Target, the acetolactate synthase II small subunit from Gammaproteobacteria: MRYQFEMTLRRAEGALVRVLGTTERRGFRPLTFEGAAGEDDDRWSLRMTVEGDRAASALQGQLAKLYDCLSVEVQPCR

Starting antibody Fv, numbered sequentially along each chain: VH: QVQLVQSGAEVKKPGASVKVSCKAFGYTFTSGPIHWVRQAPGQGLEWVGWINPYFGSTNYAQKFQGRVTMTRDTSISTAYMELSRLRSDDTAVYYCARTNDANKWNDIWGQGTMVTVSS VL: DIQMTQSPSSVSASVGDRVTIACRASESIEDFLNWYQQRPGKAPQLLIYAASNLLSGVPSRFSGSGSGTDFTLTINSLQPEDFATYYCQQLYDSPWTFGGGTKLEIK

Backbone model:
């Protein structure tokens, strides 16, 4: 099953790597990853699609617990 | 000062549409989702959906699927909720709010917009 | 959809009383639960996030506990400003459903 995650992160050293690492450790496979840093704040706006057999809420819960994560939303891909 | 300011009260006939605006002040509008929540007179809170202001993606409660459209204009830091084919049971105060799953932001709610649907 | 059941639907209490409000989820939501206070004619305000964490500026007489499916909001030593309606909301899975509310009235 495929899911789209949208996140806002603190622009801390290693924040993007920690998102990807958490995703893979939880048994989800990243398919796409896009985003940008904000011009006037220390934040990343990210969109990631993933594939996995586990419930997306399990990954959402783990991503939400990251210190870097300010928000995370998920929905199924079409 | 961080705030969300909503458009004024609306009176509509059944079958019409309404578009409520929510303008953000004092923070980066695109940094997190805007939620829409409604409350019928004397009733509880009901989640309508959210919009991600950066990507424009939306998620609607099934009850509103096909009748609600959420949009935004990042150039004026404004989110919109449009509800079509109005019924009398759509009479409610509609709130926009900025809250996130991680709760790392202060809870910010608009003042509410009363929408009255009557013949 | 995850259903949130609040109890009681209303409670009468006096200033100085201790009040406990319950919220039950239809399936485990871990600790992804918020509590809101809504005064008459006002927008809701967040009190507690992640089941037990007080938002900055919320009086320490408020506390939250629970995980999984059973959650409580406790108000110690009620003050006149605490007479309001309280809502729980789960943020585990969309739609982000609210409980039915608990109206706290002065006795």
């Amino acid at each position: 099953m495929r899911y789209q995650f949208e996140m806002t992160l603190r622009r801390a050293e290693g924040a993007l790597v920690r998102v990807l690492g958490t995703t893979e450790r939880r048994g989800f496979r990243p398919l796409t990853f896009e985003g940008a840093a904000g011009e006037d704040d220390d934040r990343w706006s990210l969109r990631m699609t993933v594939e996995g057999d586990r419930a997306a809420s399990a990954l959402q819960g783990q991503l939400a617990k990251l210190y870097d994560c300010l928000s995370v939303e998920v929905q199924p891909c079409r | 000062q961080v705030q969300l300011v909503q458009s004024g009260a609306e009176v509509k006939k059944p079958g019409a549409s309404v578009k409520v605006s929510c303008k953000a002040f004092g923070y980066t509008f695109t940094s997190g989702p805007i939620h829409w929540v409604r409350q019928a007179p004397g009733q509880g809170l009901e989640w309508v959906g959210w919009i991600n202001p950066y990507f424009g993606s939306t998620n609607y409660a099934q009850k509103f699927q096909g009748r609600v459209t959420m949009t935004r204009d990042t150039s004026i830091s404004t989110a919109y909720m449009e509800l079509s084919r109005l019924r009398s049971d759509d009479t409610a105060v509609y709130y926009c709010a900025r809250t996130n799953d991680a709760n790392k932001w202060n809870d910010i709610w608009g003042q509410g917009t009363m929408v009255t649907v009557s013949s | 959809d995850i259903q949130m059941t609040q109890s009681p639907s209303s409670v009468s209490a006096s200033v100085g009383d201790r009040v406990t409000i319950a919220c039950r989820a239809s399936e485990s939501i871990e600790d992804f639960l918020n509590w809101y206070q809504q005064r008459p004619g006002k927008a809701p305000q967040l009190l507690i996030y992640a089941a037990s964490n007080l938002l900055s500026g919320v009086p320490s007489r408020f506390s939250g506990s629970g995980s999984g499916t059973d959650f409580t909001l406790t108000i110690n030593s009620l003050q006149p400003e605490d007479f309001a309606t309280y809502y729980c909301q789960q943020l585990y899975d969309s739609p982000w459903t609210f409980g039915g509310g608990t109206k706290l009235e002065i006795k």

All structures and binding effects here are computed predictions rather than measurements.

Plainly put, does heavy Pro33His help or harm binding? In the starting design, the proline rests against target Glu73.

Prediction: It harms binding greatly. The design has no reliable modelled pose, so contacts cannot explain the loss. The start remains the best design so far.

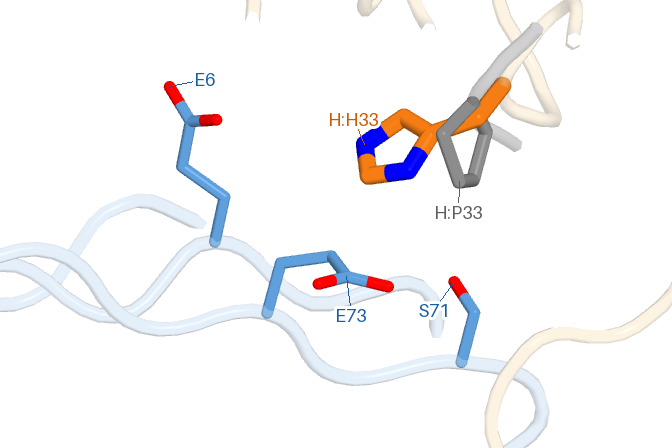
Heavy Pro33His near target Glu6, Ser71 and Glu73, with the old side chain gray, the new one orange and target residues blue. Throughout, dashed lines are the polar contacts of just the one model drawn; the text follows the consensus of the predictions, so the two can differ.

Do heavy Thr58Ser, Asn59His and Lys104Leu do anything to binding? Heavy Thr58 grazes target Gln75, heavy Asn59 hydrogen-bonds to it, and heavy Lys104 lies against target Leu70.

Prediction: Yes, they weaken it sharply and are dropped. The binder cannot be placed with confidence, and no single mutation can be blamed.

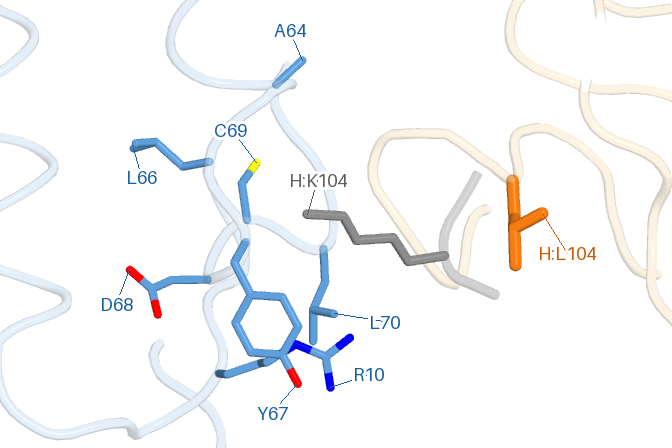
Heavy Lys104Leu, laid onto the earlier pose, near target Ala64, Leu66, Cys69 and Leu70.

Is a design with heavy Phe55Tyr, heavy Ser57Glu and light Phe32Ile a stronger binder than the best design so far? Heavy Phe55 covers target Glu6, Ser45, Leu46 and Arg47, heavy Ser57 hydrogen-bonds to target Glu6, and light Phe32 meets the target helix at Gly61 and Ala64.

Prediction: No, far weaker, and it is set aside. Its pose is uncertain, though a glutamate beside target Glu6 could replace a hydrogen bond with charge repulsion.

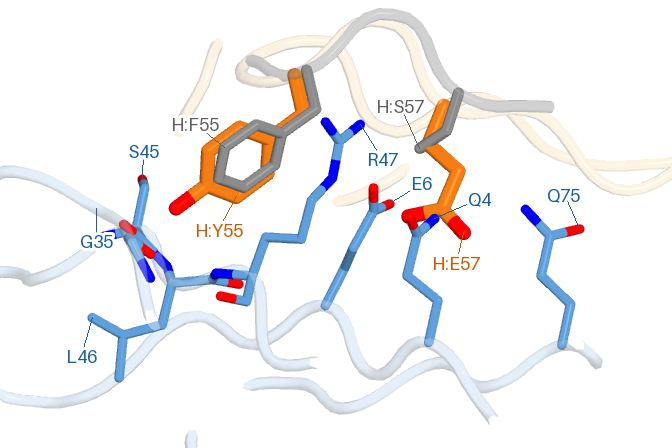
Heavy Phe55Tyr and Ser57Glu, laid onto the earlier pose, near target Glu6, Ser45 and Arg47.

Do heavy Pro33His, heavy Tyr54Phe and light Pro95Arg together help or harm binding? Heavy Pro33 touches target Glu73, heavy Tyr54 touches target Ser45, and light Pro95 has no consistent target contact.

Prediction: They help, and all three are carried forward. Heavy His33 lies against target Glu6 and Glu73, hydrogen-bonding to the former. Heavy Phe54 keeps the tyrosine's contact, and light Arg95 finds no steady partner. Elsewhere, heavy His35 bonds to target Glu73, heavy Lys104 bonds to the backbone of target Ala64, and light Asp31 forms a salt bridge with target Lys65, while heavy Asn59 loses its bond to target Gln75. Since heavy Pro33His fares badly alone, the gain seems to depend on one or both companions, though their own contacts do not show why.

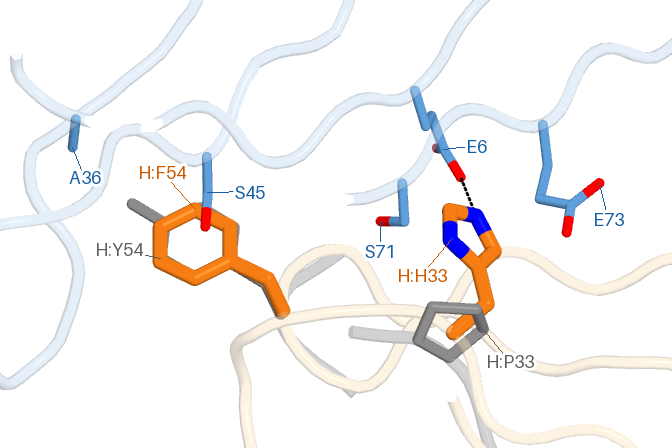
Heavy Pro33His and Tyr54Phe near target Glu6, Ser45 and Glu73.

Do heavy Ser57Gly, light Asp93Glu and light Ser94Gly affect binding at all? Heavy Ser57 bonds to target Glu6, and light Asp93 skims target Ser57 and Gln60. Light Ser94 hydrogen-bonds to target Gln60, Glu73 and the Val74 backbone.

Prediction: Yes, they weaken it severely and are discarded. No dependable pose emerges. The glycines remove two hydrogen-bonding hydroxyls and may also loosen their loops.

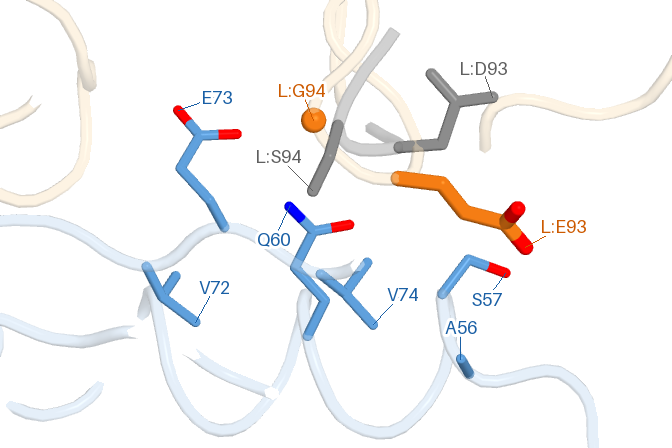
Light Ser94Gly and Asp93Glu near target Ser57, Gln60, Glu73 and Val74.

Do heavy Gly32Leu, heavy Ser57Arg and light Ser94Asn give a stronger binder than the best design so far? The heavy Gly32 backbone bonds to target Thr8, heavy Ser57 to target Glu6, and light Ser94 to target Gln60, Glu73 and Val74.

Prediction: No, a much weaker one, so none is kept. The pose is unresolved, but larger side chains may not fit where small residues make close hydrogen bonds.

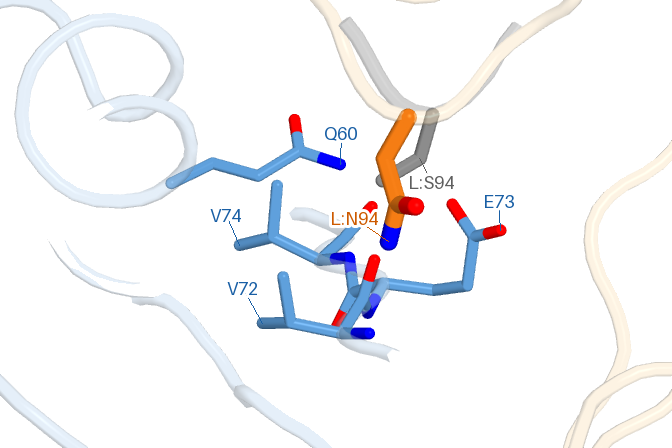
Light Ser94Asn, laid onto the earlier pose, near target Gln60, Glu73 and Val74.

Is binding helped or harmed by heavy Thr30Leu, Ser57Lys and Asp101Trp? Heavy Thr30 brushes target Ser45, heavy Ser57 bonds to target Glu6, and heavy Asp101 just reaches target Arg43 and Leu70.

Prediction: Harmed badly, and the design is dropped without a trustworthy pose. Lysine could in principle pair with target Glu6, but added bulk, or the loss of an acid near target Arg43, may outweigh any attraction.

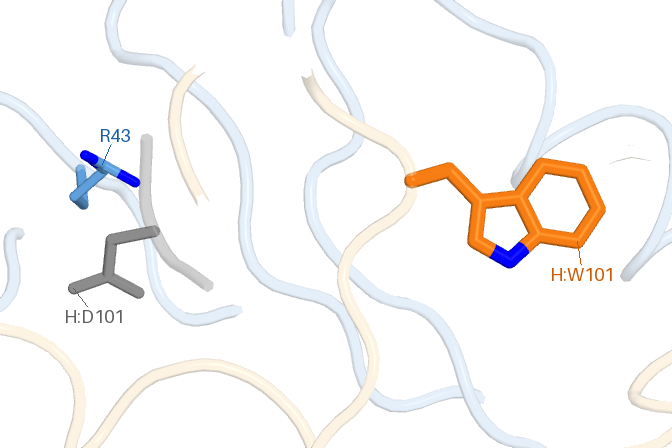
Heavy Asp101Trp, laid onto the earlier pose, near target Arg43.

Do heavy Thr30Ser, heavy Phe55Leu and light Asp31Leu change binding? Heavy Thr30 grazes target Ser45, heavy Phe55 spans target Glu6, Glu34 and Ser45 through Arg47, and light Asp31 pairs with target Lys65.

Prediction: Yes, they weaken it and are left behind. The binder shifts, with heavy Leu55 holding no steady contact, heavy Ser30 skimming target Thr8 and Asp41, and light Leu31 only brushing target Ser57. Heavy Trp50 leaves target Glu73 and Gln75, although some contacts form elsewhere. Losing the broad aromatic ring and the salt bridge plausibly unseats the interface.

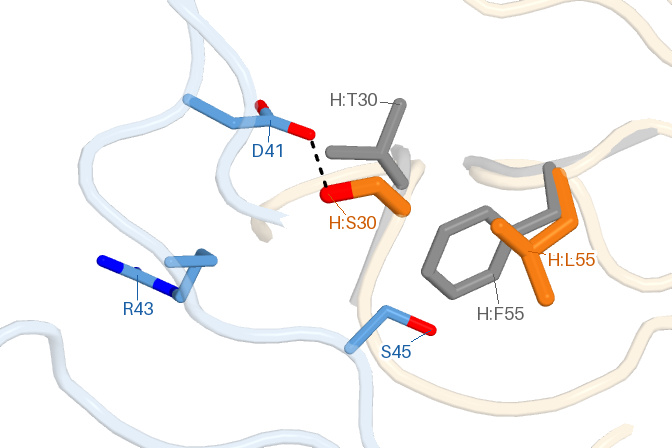
Heavy Phe55Leu and Thr30Ser near target Asp41, Arg43 and Ser45, with the old binder laid onto the new pose.

Is the heavy Thr58Asn design a stronger binder than the best design so far? The threonine's backbone hydrogen-bonds to target Gln75.

Prediction: No, far weaker, so threonine stays. The asparagine only grazes target Gln75, and heavy Lys104 loses bonds to the backbone of target Leu66 and Cys69. The branched threonine may support a loop shape that matters across the interface.

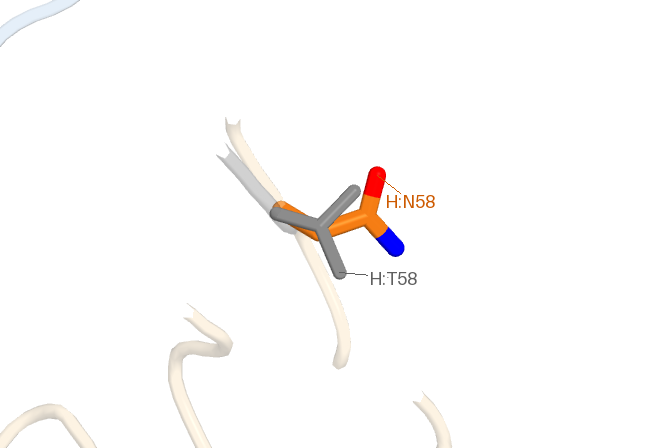
Heavy Thr58Asn, with no target residue near enough to draw.

Does heavy Asn52Phe help or harm binding? The asparagine sits against target Glu6 and hydrogen-bonds to it.

Prediction: It helps and is carried forward. The ring still contacts target Glu6, without the bond. Heavy His33 trades its own bond to target Glu6 for one to target Ser71, and settles against target Ser71 and Val72. Better packing along these strands probably repays the lost polar contacts.

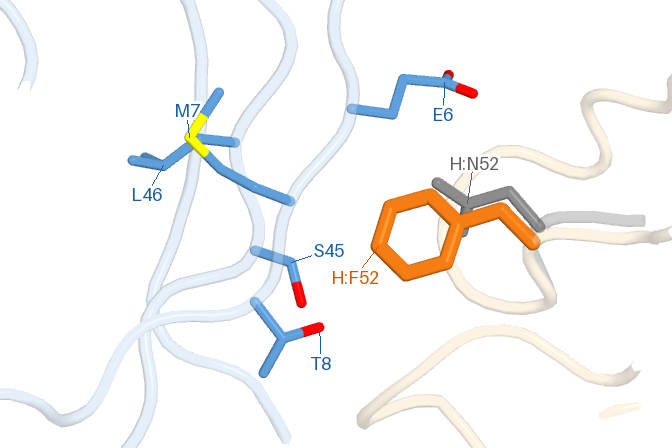
Heavy Asn52Phe near target Glu6, Met7 and Thr8.

Do heavy Gly32His, light Leu91Gln and light Asp93Ser do anything to binding? The heavy Gly32 backbone bonds to target Thr8, light Leu91 has no lasting target contact, and light Asp93 skims target Ser57, Gln60 and Glu73.

Prediction: Yes, they strengthen it, and all three are kept. Heavy His32 rests against target Leu70 and Ser71, and heavy Ser31 gains a hydrogen bond to target Arg43. Light Gln91 and Ser93 make little or no contact. The histidine's packing is a plausible cause, but its effect is not separated from the other two.

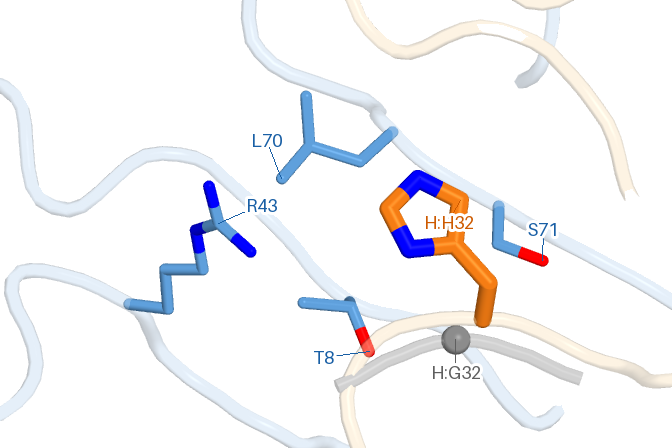
Heavy Gly32His near target Thr8, Arg43, Leu70 and Ser71.

Is a design with heavy Ser31Asp, His33Phe and Lys104Gly stronger than the best design so far? Heavy Ser31 bonds to target Thr8 and Arg43. Heavy His33 bonds to target Ser71 and lies along that strand. Heavy Lys104 touches target Ala64 and Cys69 and bonds to the target's Leu66 backbone.

Prediction: No, much weaker, and it is discarded. Heavy Asp31 gains a salt bridge with target Arg43, but heavy Phe33 packs without bonding to target Ser71, heavy Gly104 loses hold, and heavy His32 leaves target Leu70 and Ser71. The new charge pair apparently cannot offset these losses.

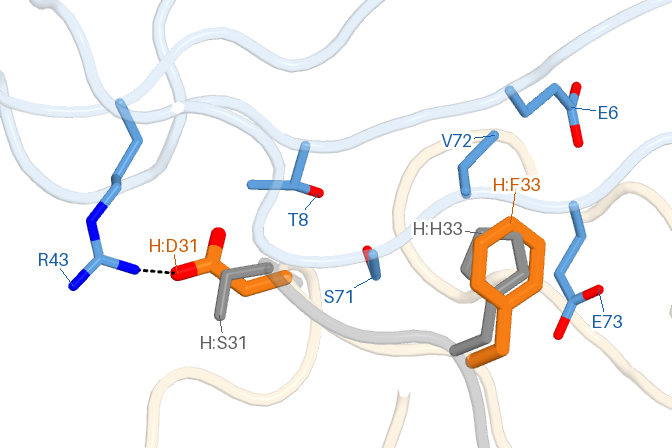
Heavy His33Phe and Ser31Asp near target Thr8, Arg43, Ser71 and Glu73.

Do heavy Phe55Ile, Thr99Ile and Lys104Pro help or harm binding? Heavy Phe55 covers target Glu6 and Ser45 through Arg47, heavy Thr99 brushes target Leu70, and heavy Lys104 engages target Ala64, Leu66 and Cys69.

Prediction: They harm it greatly and are dropped. There is no reliable pose to inspect, but isoleucine lacks the flat ring, and proline removes the lysine's amine and may distort its loop.

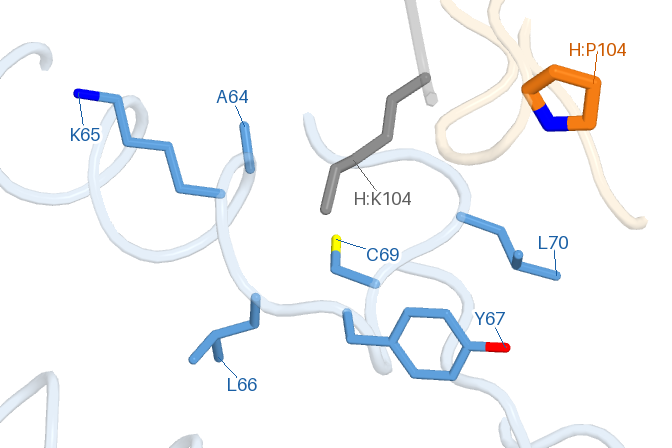
Heavy Lys104Pro, laid onto the earlier pose, near target Ala64, Leu66 and Cys69.

Do heavy His33Phe, Ala102Lys and Lys104Gly alter binding at all? Heavy His33 bonds to target Ser71, heavy Ala102 just reaches target Arg10, and heavy Lys104 contacts target Ala64, Leu66 and Cys69.

Prediction: Yes, they weaken it and are not kept. Heavy Lys102 bonds to the backbone of target Ala64, Leu66 and Cys69, seemingly standing in for the removed lysine. However, heavy Phe33 makes no bond to target Ser71, and heavy Ser31 exchanges its bonds to target Thr8 and Arg43 for one to target Asp41. Disturbing this first heavy loop may account for the loss.

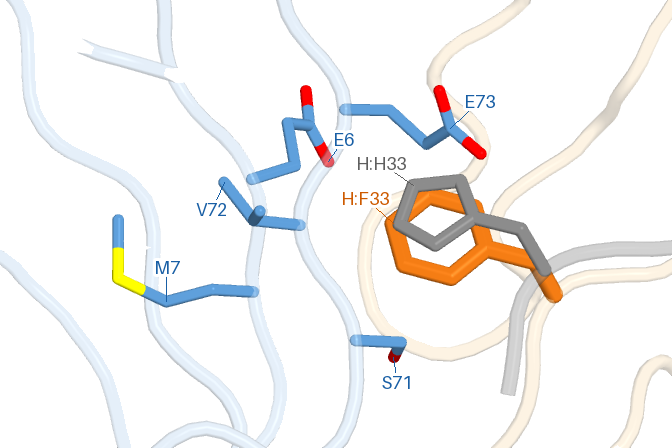
Heavy His33Phe near target Glu6, Ser71 and Glu73.

Do heavy His33Phe, Ala102Gly and Lys104Gly make a stronger binder than the best design so far? Again, the histidine bonds to target Ser71, the alanine grazes target Arg10, and the lysine reaches target Ala64, Leu66 and Cys69.

Prediction: No, a weaker one, which is set aside. Heavy Gly102 pairs backbone to backbone with target Leu70, and heavy Asn103 bonds to target Arg10. Yet the bonds to target Ser71, the lysine's contacts and the packing of heavy His32 on target Leu70 and Ser71 all disappear. Phenylalanine seems an incomplete substitute for histidine, though it is never tested with heavy Lys104 intact.

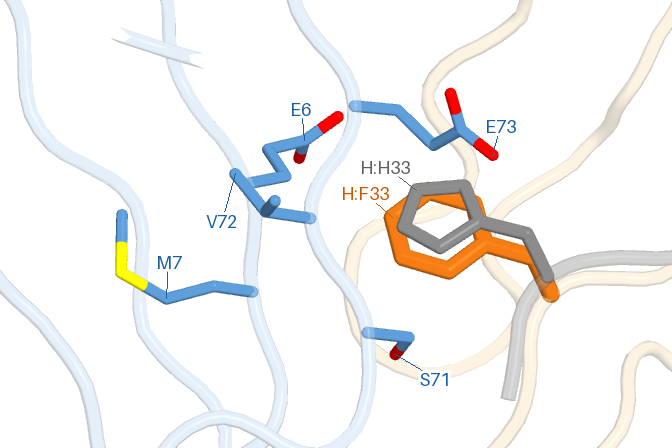
Heavy His33Phe beside target Glu6, Met7 and Ser71 through Glu73.

Is binding helped or harmed by heavy Phe55Pro, heavy Asp101Thr and light Ser93Asp? Heavy Phe55 lies over target Glu6 and Ser45 through Arg47. Heavy Asp101 forms a salt bridge with target Arg43 and bonds through its backbone to target Arg10. Light Ser93 skims target Ser57 and Gln60.

Prediction: Harmed severely, so none is retained. The binder's placement is uncertain, but removing both an aromatic contact and a charge pair is a likely cause.

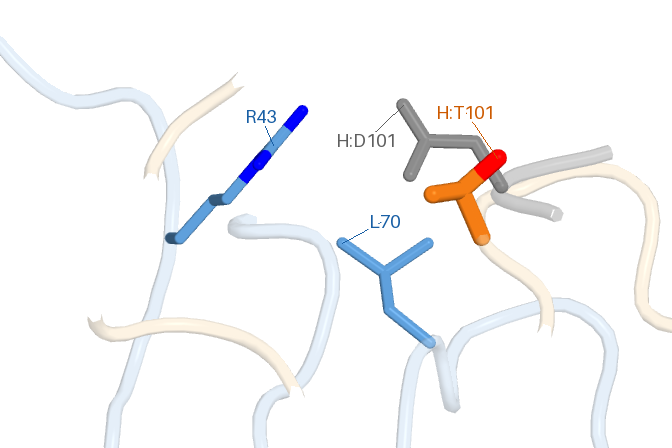
Heavy Asp101Thr, laid onto the earlier pose, near target Arg43 and Leu70.

Do heavy His33Trp, Phe55Tyr and Ser57Tyr do anything to binding? Heavy His33 lines target Ser71 through Glu73, heavy Phe55 covers target Glu6 and Ser45 through Arg47, and heavy Ser57 bonds to target Glu6 and Arg47.

Prediction: Yes, they weaken it sharply and are dropped. No convincing pose appears. Each side chain grows, which may overcrowd the face that meets the target's strands.

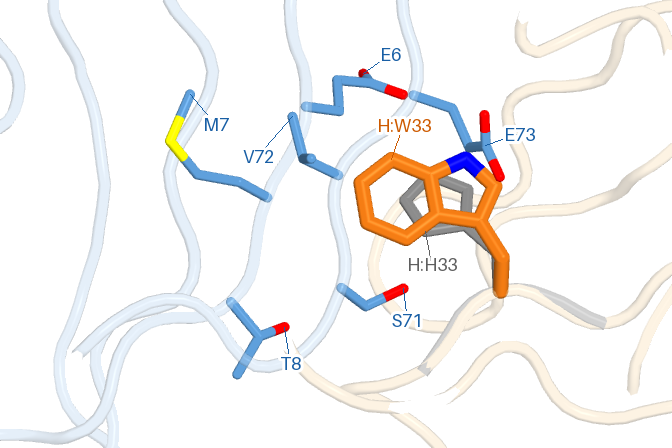
Heavy His33Trp, laid onto the earlier pose, near target Glu6, Ser71 and Glu73.

The best design overall carries heavy Gly32His, Pro33His, Asn52Phe and Tyr54Phe with light Leu91Gln, Asp93Ser and Pro95Arg. It is predicted to bind far better than the start, through a confidently modelled interface.

Its sequence: VH: QVQLVQSGAEVKKPGASVKVSCKAFGYTFTSHHIHWVRQAPGQGLEWVGWIFPFFGSTNYAQKFQGRVTMTRDTSISTAYMELSRLRSDDTAVYYCARTNDANKWNDIWGQGTMVTVSS VL: DIQMTQSPSSVSASVGDRVTIACRASESIEDFLNWYQQRPGKAPQLLIYAASNLLSGVPSRFSGSGSGTDFTLTINSLQPEDFATYYCQQQYSSRWTFGGGTKLEIK

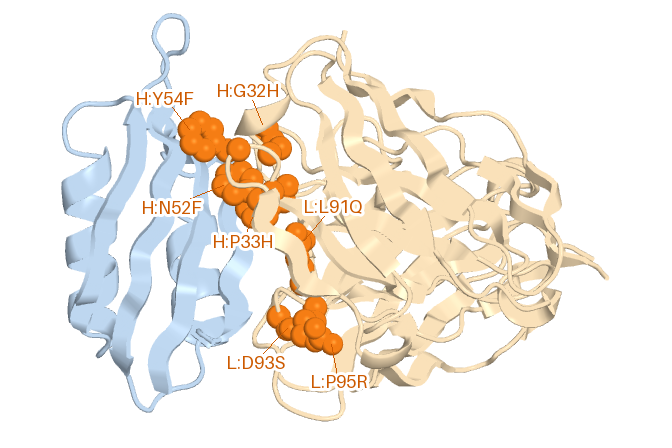
The whole final complex, with the target pale blue, the binder pale orange and side chains that differ from the start as orange spheres.

Against this target, the predictions favor rings laid across its strands. Heavy Phe52 meets target Glu6 and Met7, heavy Phe54 and Phe55 together cover target Ser45 through Arg47, and heavy Trp50 meets target Glu73 and Gln75. Histidines at heavy 32, 33 and 35 supply packing and hydrogen bonds along target Leu70 through Glu73, although heavy His33 is favored only in combination with other mutations.

Around these rings, they favor small hydroxyl residues at heavy 57 and light 94, threonine at heavy 58, and a lysine at heavy 104 reaching the target's backbone. Acids at heavy 101 and light 31 complement target Arg43 and Lys65, respectively.

They disfavor asparagine at heavy 58, as well as designs that replace heavy Phe55, alter the serines at heavy 57 or light 94, exchange heavy His33 for a larger ring, or remove those charged residues. Only the first of these warnings rests on a single mutation, and the others are inferred from combinations.